The target is an acylphosphatase from Bacteroidota, a small enzyme that hydrolyzes acyl phosphates. The site on it comprises a helix, a neighboring strand and the loop between them, and the binder is a 121-residue nanobody. All structures here are computed, so every effect on binding is a prediction rather than a measurement.

Target sequence: MAQRSVHIIVTGRVQGVGYRWFVTQKAADYKITGWVRNLPDQNIEIVAHGTKPDMEVFIDWVKIGPTRARVLSVSVSDFVTESIPDSFSVR

Starting nanobody: EVQLVESGGGTVQPGGSLRLSCEVSGTGFTISAGGWDRQAPGKQRELVATITNRGSTKYADSVKGRFAISRDKDKNTVYLEMNNLKPEDTAVYYCDVIIKYANKDTYDRSWGQGTQVTVSS

Structure prediction before any mutation:
Amino acid sequence: MAQRSVHIIVTGRVQGVGYRWFVTQKAADYKITGWVRNLPDQNIEIVAHGTKPDMEVFIDWVKIGPTRARVLSVSVSDFVTESIPDSFSVR
Amino acid sequence: EVQLVESGGGTVQPGGSLRLSCEVSGTGFTISAGGWDRQAPGKQRELVATITNRGSTKYADSVKGRFAISRDKDKNTVYLEMNNLKPEDTAVYYCDVIIKYANKDTYDRSWGQGTQVTVSS
């Protein structure tokens, strides 16, 4: 299965609404490794690694977010890396 | 940029049905997720339903089992079928789509102007 690594910025009402917990649950569901963190500008940053099919489903859930979130915009950028972590964490 | 045109609102008795439509037009875009929000008088806007490009759906608890969201990719149209309507469903309903423009690197959310649904008792 082809591997994919992405850098994601999520904009909107996305902090303080359970967003990072939501992302960790979806990462576990779809075998995504990497991390999620709050940014100082109130956005969310995600670095994610996984197979191409799993990544597509994971990104769909990132665009929706948990019930309390209001996602306005999602930026997804692919990148190449030699270092792929074996877990998904909150930073 | 896209244009969103909602239709299908109106007045209905409790227990009745309505079907909302949201036609999205423009050039150089795809709909990544379709959806509907609503805002009742004196209340905050709330998400009613969402459907992704792959057909995954999410509903507010208050409408589960009564409302169904669907889309027609060929017509760039998102539908909300509302059944067994109750007075508490009275609100302005807004088309709520996530758009990917061919010339942008982001998925952007856009809302329509809204259509009134009134359930009179």

Numbering runs sequentially along each chain, not by an antibody scheme. In the starting design, the first lead, Tyr107 and Arg109 of the binder's CDR3 loop form backbone hydrogen bonds with Val74 and Leu72 of the target strand. CDR1 and CDR2 meet the target helix at Glu56, Lys63 and Ile64, and the framework lies against target Arg70.

The S32G variant's affinity is estimated to be lower than that of the starting design. Ser32 in CDR1 hydrogen-bonds to target Lys63, whereas the glycine variant cannot be placed reliably on the target. Removing the hydroxyl, making the loop more flexible, or both may be responsible.

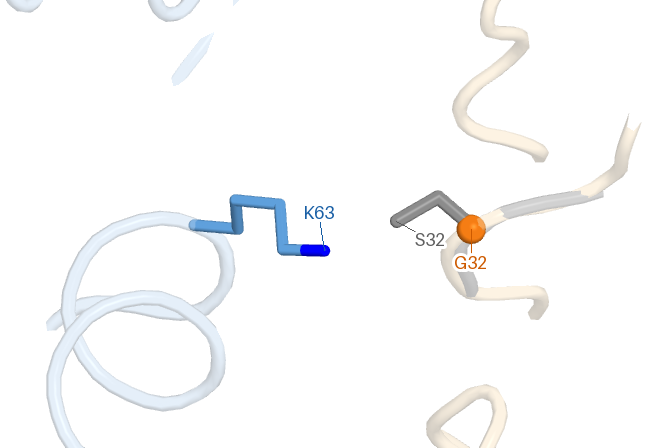
S32G overlaid on the earlier pose near target Lys63, with the old side chain gray, the new residue orange and the target's residues blue. Dashes in these pictures mark polar contacts in a single prediction; a bond that most other predictions lack is treated as absent in the text.

With K58E, I98L, Y107I and R109Y, the binder is expected to bind less tightly. In the current lead, Lys58 of CDR2 hydrogen-bonds to the backbone of target Gly65, while the three CDR3 residues engage target Lys63 and the strand. No dependable model of the new complex emerges, and the loss cannot be assigned to any one substitution.

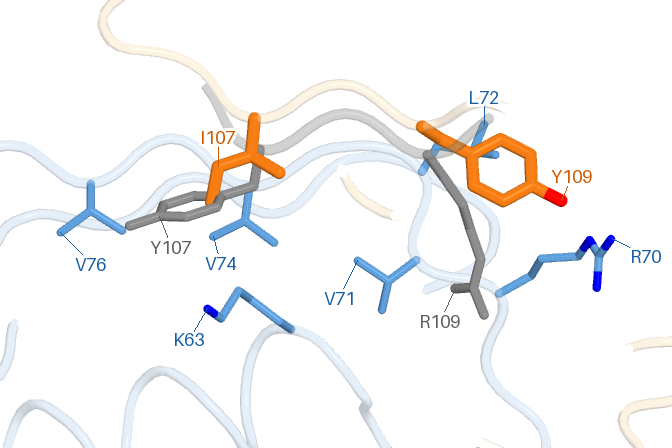
Y107I and R109Y overlaid on the earlier pose, with target Lys63, Leu72, Val74 and Val76.

Predicted binding after Y107Q is weaker. The binder's Tyr107 lies against target Lys63, Val74 and Val76, spanning helix and strand. The variant's placement is uncertain, but a flexible, polar glutamine is probably a poor replacement for a broad ring on these largely aliphatic side chains.

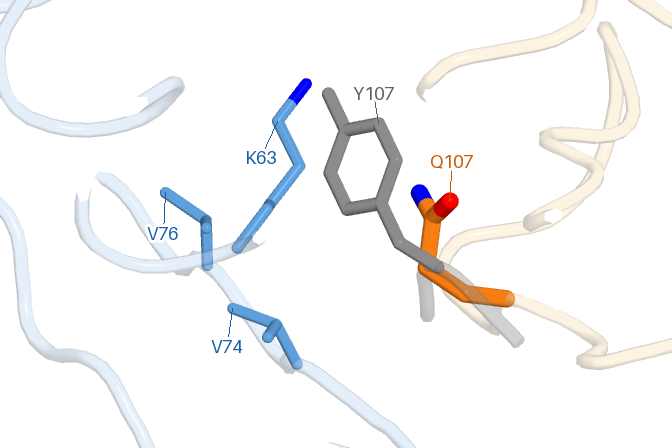
Y107Q overlaid on the earlier pose, with target Lys63, Val74 and Val76.

Engagement of the target by the variant carrying T50N and Y107R is predicted to wane. It loses the same ring along with Thr50, a CDR2 residue resting on target Ile64. Both replacements are more polar and may suit these surfaces less well, though the model is too uncertain to show their contacts.

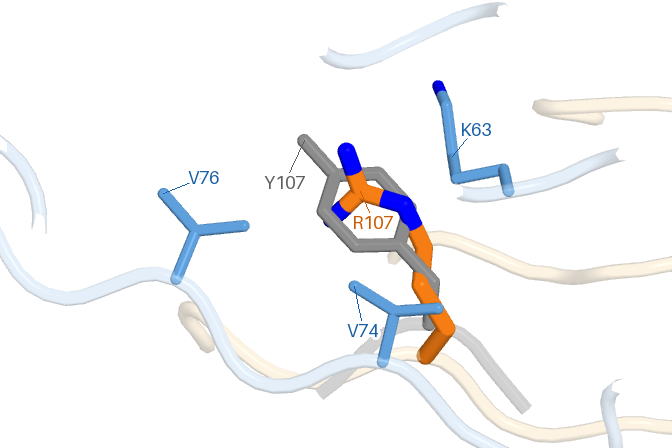
Y107R overlaid on the earlier pose, with target Lys63, Val74 and Val76.

The T106N variant's affinity is estimated to be lower than that of the current lead. Thr106 in CDR3 sits against target Ser75, and with asparagine no convincing binding arrangement is found. Threonine's branched side chain favors an extended backbone, which may help CDR3 align with the target strand.

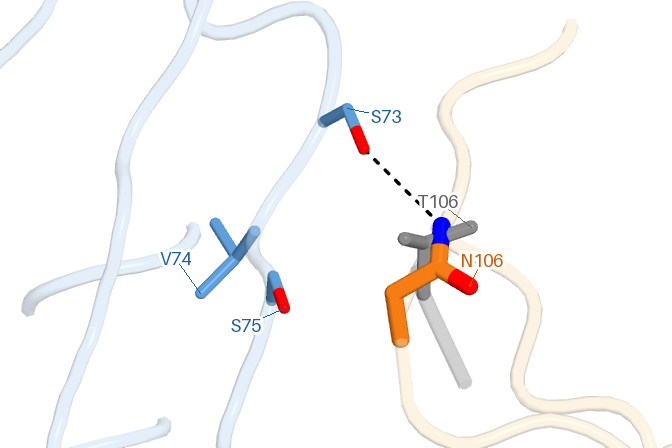
T106N beside target Ser73, Val74 and Ser75.

With T52P, R54V, T106Q and D108A, the binder is expected to bind less tightly. In CDR2, valine cannot keep Arg54's salt bridge to target Glu56, and proline constrains a position that only grazes the helix. CDR3 gives up Thr106 and the hydrogen bond from Asp108 to target Ser73. Any of these could matter, and the variant's position remains unresolved.

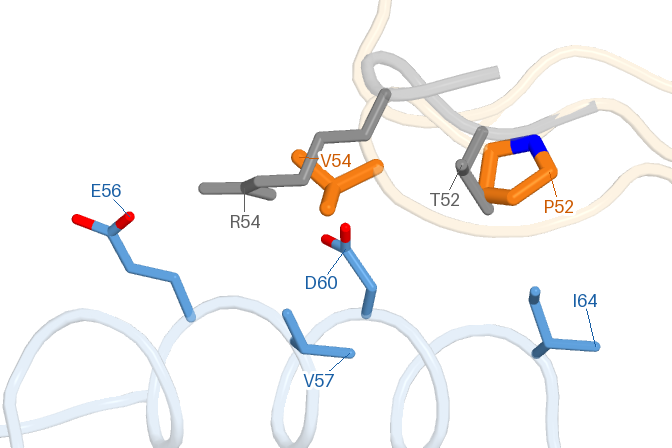
R54V and T52P overlaid on the earlier pose, with target Glu56, Val57, Asp60 and Ile64.

Predicted binding after S56I is far stronger, and this variant becomes the current lead. Ser56 in CDR2 has no stable contact, but isoleucine settles against Val57, Asp60 and Trp61 of the target helix. Nearby, binder Thr52 gains a hydrogen bond to Asp60. The single substitution probably works by burying previously unused helix surface and steadying the loop.

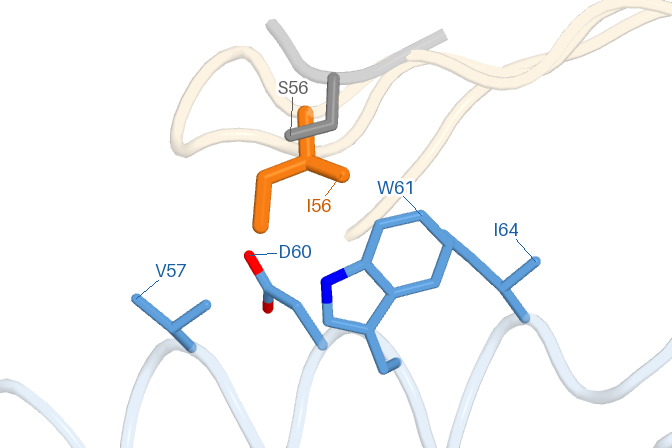
S56I beside target Val57, Asp60, Trp61 and Ile64.

Engagement by the Y107W variant is predicted to weaken. Tryptophan keeps the tyrosine's contact with target Lys63 and its backbone bond to Val74 but no longer lies against Val76, while binder Ser32 gains packing against Lys63. The larger ring may fit less comfortably in this CDR3, although these mixed changes do not settle the cause.

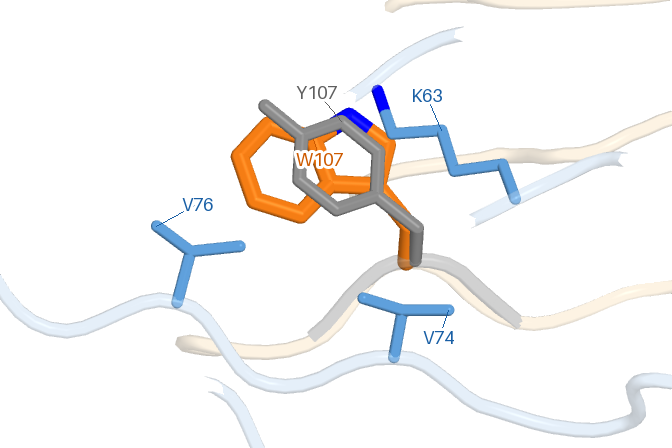
Y107W beside target Lys63, Val74 and Val76.

The variant combining I98L, I99T, D105N and Y107W has a higher estimated affinity than the current lead, and all four CDR3 substitutions are carried forward. Where Asp105 only brushes the strand, Asn105 forms a backbone hydrogen bond with target Val76 and also bonds to Ser77. Binder Leu98 preserves the contact with target Lys63, Thr99 makes no lasting contact, and Trp107 now reaches target Val76.

Elsewhere, binder Gln44 and Leu47 pick up target Arg13 and Arg70, respectively, while a few contacts lapse, including that of binder Ile56 with target Val57. Because Y107W alone is unfavorable, its companions appear to compensate for it or accommodate it. The longer strand pairing is a plausible explanation, but D105N is not tested alone.

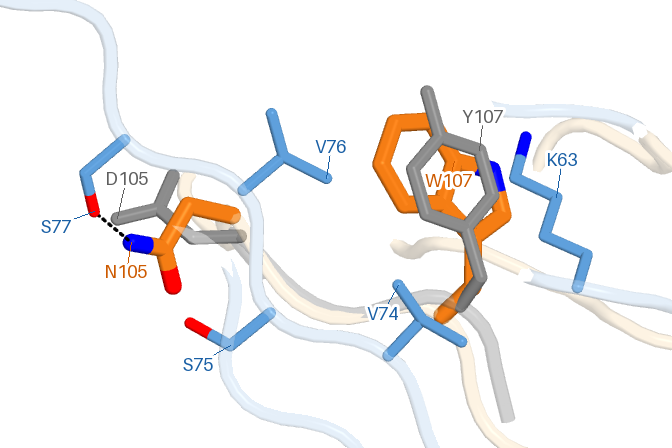
Y107W and D105N beside target Lys63 and Val74 through Ser77.

With T52H, K58L, T106A and W107Q, the binder is expected to bind far less tightly. Its His52 retains the hydrogen bond to target Asp60, but Leu58 loses target Pro66 and Ala106 scarcely reaches the strand. Binder Gln107 exchanges ring packing against target Lys63 and Val76 for hydrogen bonds to Lys63 and Ser73, and binder Ser32 lets go of Lys63. Lost packing is a likely contributor, consistent with Y107Q.

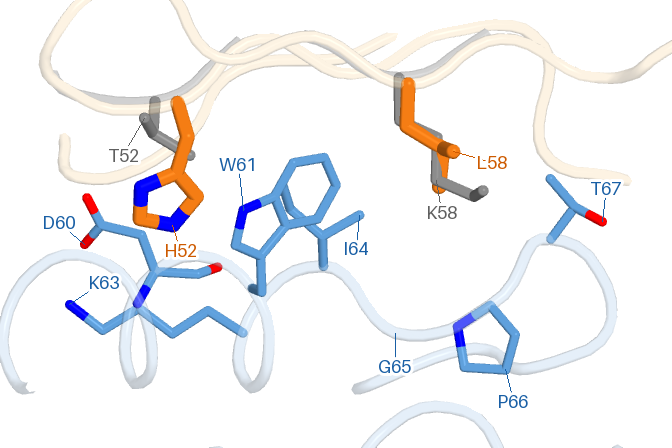
K58L and T52H beside target Asp60, Lys63, Ile64, Pro66 and Thr67.

Predicted binding after D108F and R109D is much weaker. In CDR3, Phe108 adds packing against target Ser73, and Asp109 keeps the pairing with target Leu72. However, the short, acidic side chain cannot reproduce arginine's hydrogen bonds to the backbone of target Lys63 and Val71, or its contact with Arg70. These losses may dominate, though binder Asp96 also loses a salt bridge to Arg70 and neither substitution is isolated.

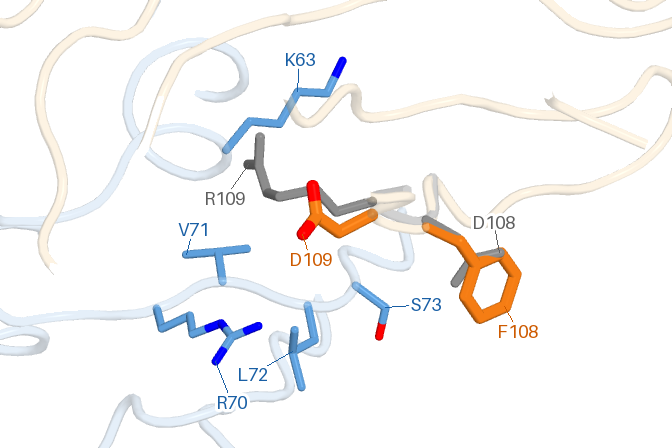
R109D and D108F beside target Lys63 and Arg70 through Ser73.

Engagement by the variant carrying A33L and D108I is predicted to intensify, making it the current lead. Ala33 in CDR1 has no consistent partner, whereas leucine reaches target Lys63 and Ile64. Binder Ile108, like the aspartate before it, merely skims target Leu72 and Ser73, while neighboring Thr106 gains a hydrogen bond to target Ser75. Added nonpolar packing on the helix may explain the gain, but the two substitutions cannot be separated. It comes even though binder Asp37 and Asp96 lose their salt bridges to target Arg70.

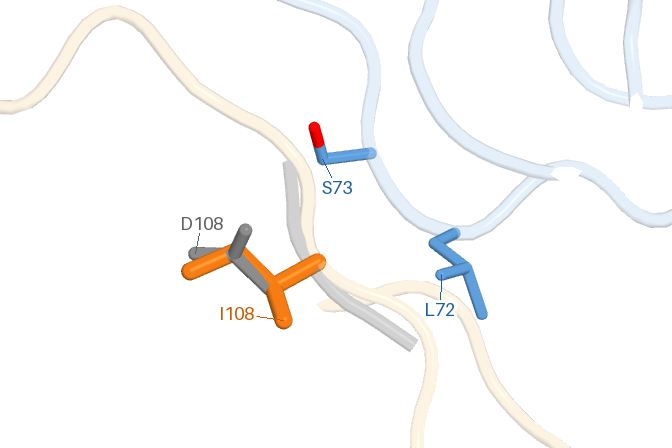
D108I beside target Leu72 and Ser73.

The affinity of the variant with I56P and N105I is estimated to be lower than that of the current lead. Proline abandons the isoleucine's contacts with target Asp60 and Trp61, and binder Thr52 loses its hydrogen bond, undoing what S56I introduced. Binder Ile105 keeps the backbone pairing with target Val76 but drops the bond to Ser77. Both sites may contribute.

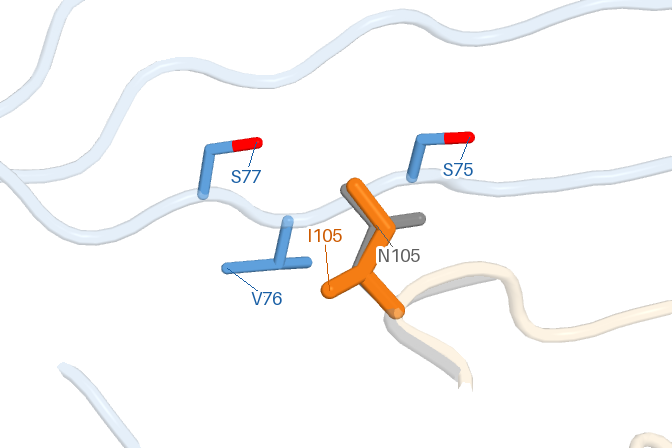
N105I beside target Ser75, Val76 and Ser77.

With A102P, the binder is expected to bind about as tightly, and the current lead is kept. Neither residue at this CDR3 position holds a contact with the target, which probably explains the tolerance. Binder Leu33 slips off target Ile64 and binder Gln44 off target Arg13, at no evident cost.

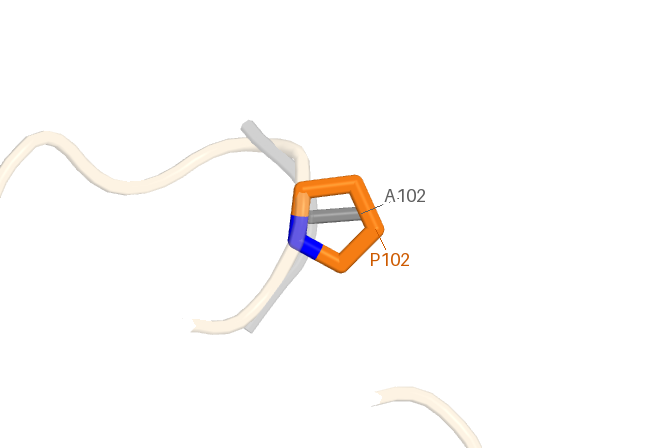
A102P, with no target residue close enough to be drawn.

Predicted binding after T52E and N105L is far weaker. Binder Thr52 hydrogen-bonds to target Asp60 and touches Ile64, whereas glutamate places a negative charge beside that aspartate. Repulsion may unsettle CDR2, whose Thr50 and Ile56 also lose helix contacts. Binder Leu105 retains the backbone pairing but forfeits the bond to target Ser77, which could add to the penalty.

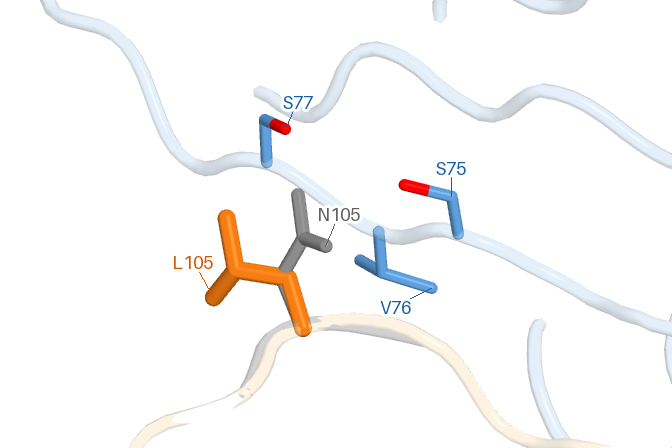
N105L beside target Ser75, Val76 and Ser77.

Engagement by the variant carrying S32E, T52E, R54Q and R109N is predicted to fall sharply. In the current lead, Arg54 forms salt bridges with target Glu56 and Asp60, so the CDR2 substitutions remove a positive charge and add a negative one at an acidic patch. The hydrogen-bonding side chains of binder Ser32 and Arg109 are also replaced. Charge mismatch is plausible, but there is no reliable model of the complex to confirm it.

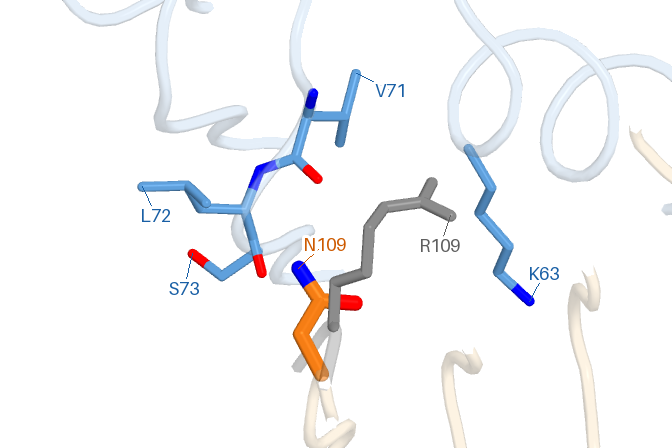
R109N overlaid on the earlier pose, with target Lys63, Val71, Leu72 and Ser73.

The K58L variant's affinity is estimated to be close to that of the current lead, which stays in place. Lys58 in CDR2 lies along target Trp61, Ile64, Pro66 and Thr67, and leucine keeps only Ile64 and Thr67. The positive charge thus seems dispensable here, suggesting that the large loss in the earlier variant containing K58L owes more to its other substitutions.

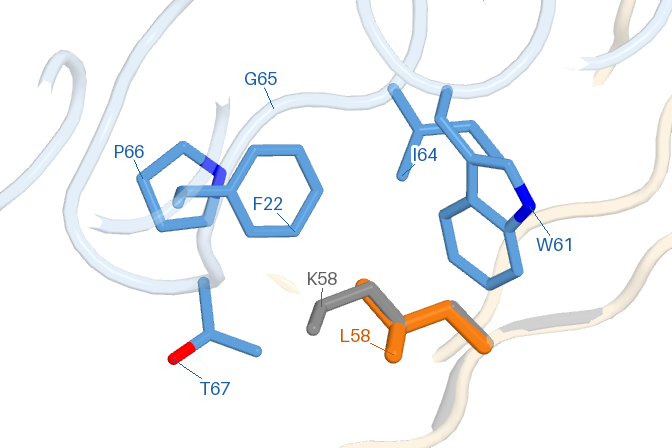
K58L beside target Trp61, Ile64, Pro66 and Thr67.

The best design overall carries A33L, S56I, I98L, I99T, D105N, Y107W and D108I. It is predicted to bind far more strongly than the starting nanobody, and its interface is modeled with confidence.

Final nanobody: EVQLVESGGGTVQPGGSLRLSCEVSGTGFTISLGGWDRQAPGKQRELVATITNRGITKYADSVKGRFAISRDKDKNTVYLEMNNLKPEDTAVYYCDVLTKYANKNTWIRSWGQGTQVTVSS

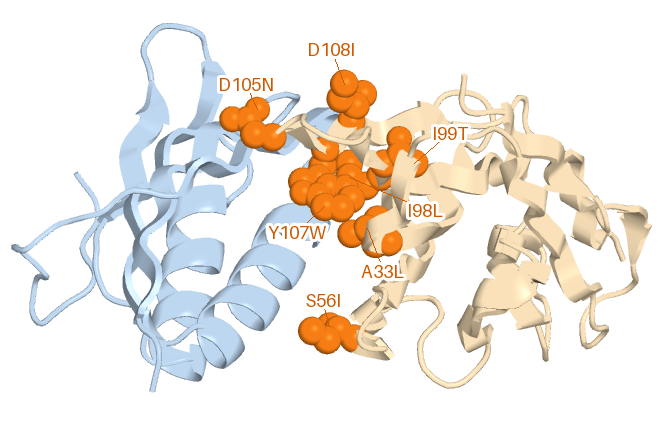
The whole final complex, with the target pale blue, the binder pale orange and the side chains that differ from the start as orange spheres.

The predictions favor a binder that grips the target's helix and strand together. On the helix, the clearest gain comes from isoleucine at binder position 56, against target Asp60 and Trp61. Leucine at binder position 33 covers target Lys63 and Ile64, though its benefit is seen only in combination. The target's acidic Glu56 and Asp60 appear to suit a small hydrogen-bond donor at binder position 52 and a positive charge at 54, while binder Ser32 supplies a hydroxyl for target Lys63.

Along the strand, the predictions favor an extended CDR3 paired through the backbone of positions 105, 107 and 109. The preferred side chains are a neutral polar one at 105, threonine at 106, an aromatic ring at 107 and arginine at 109, with tryptophan at 107 carried forward only alongside other CDR3 changes. Binder positions 58 and 102 allow some latitude, and salt bridges to target Arg70 appear optional. The changes to avoid are glycine at binder position 32, asparagine at 106 and loss of the ring at 107, together with, on the evidence of combined substitutions, proline at 56 and acidic residues at 52 or 109.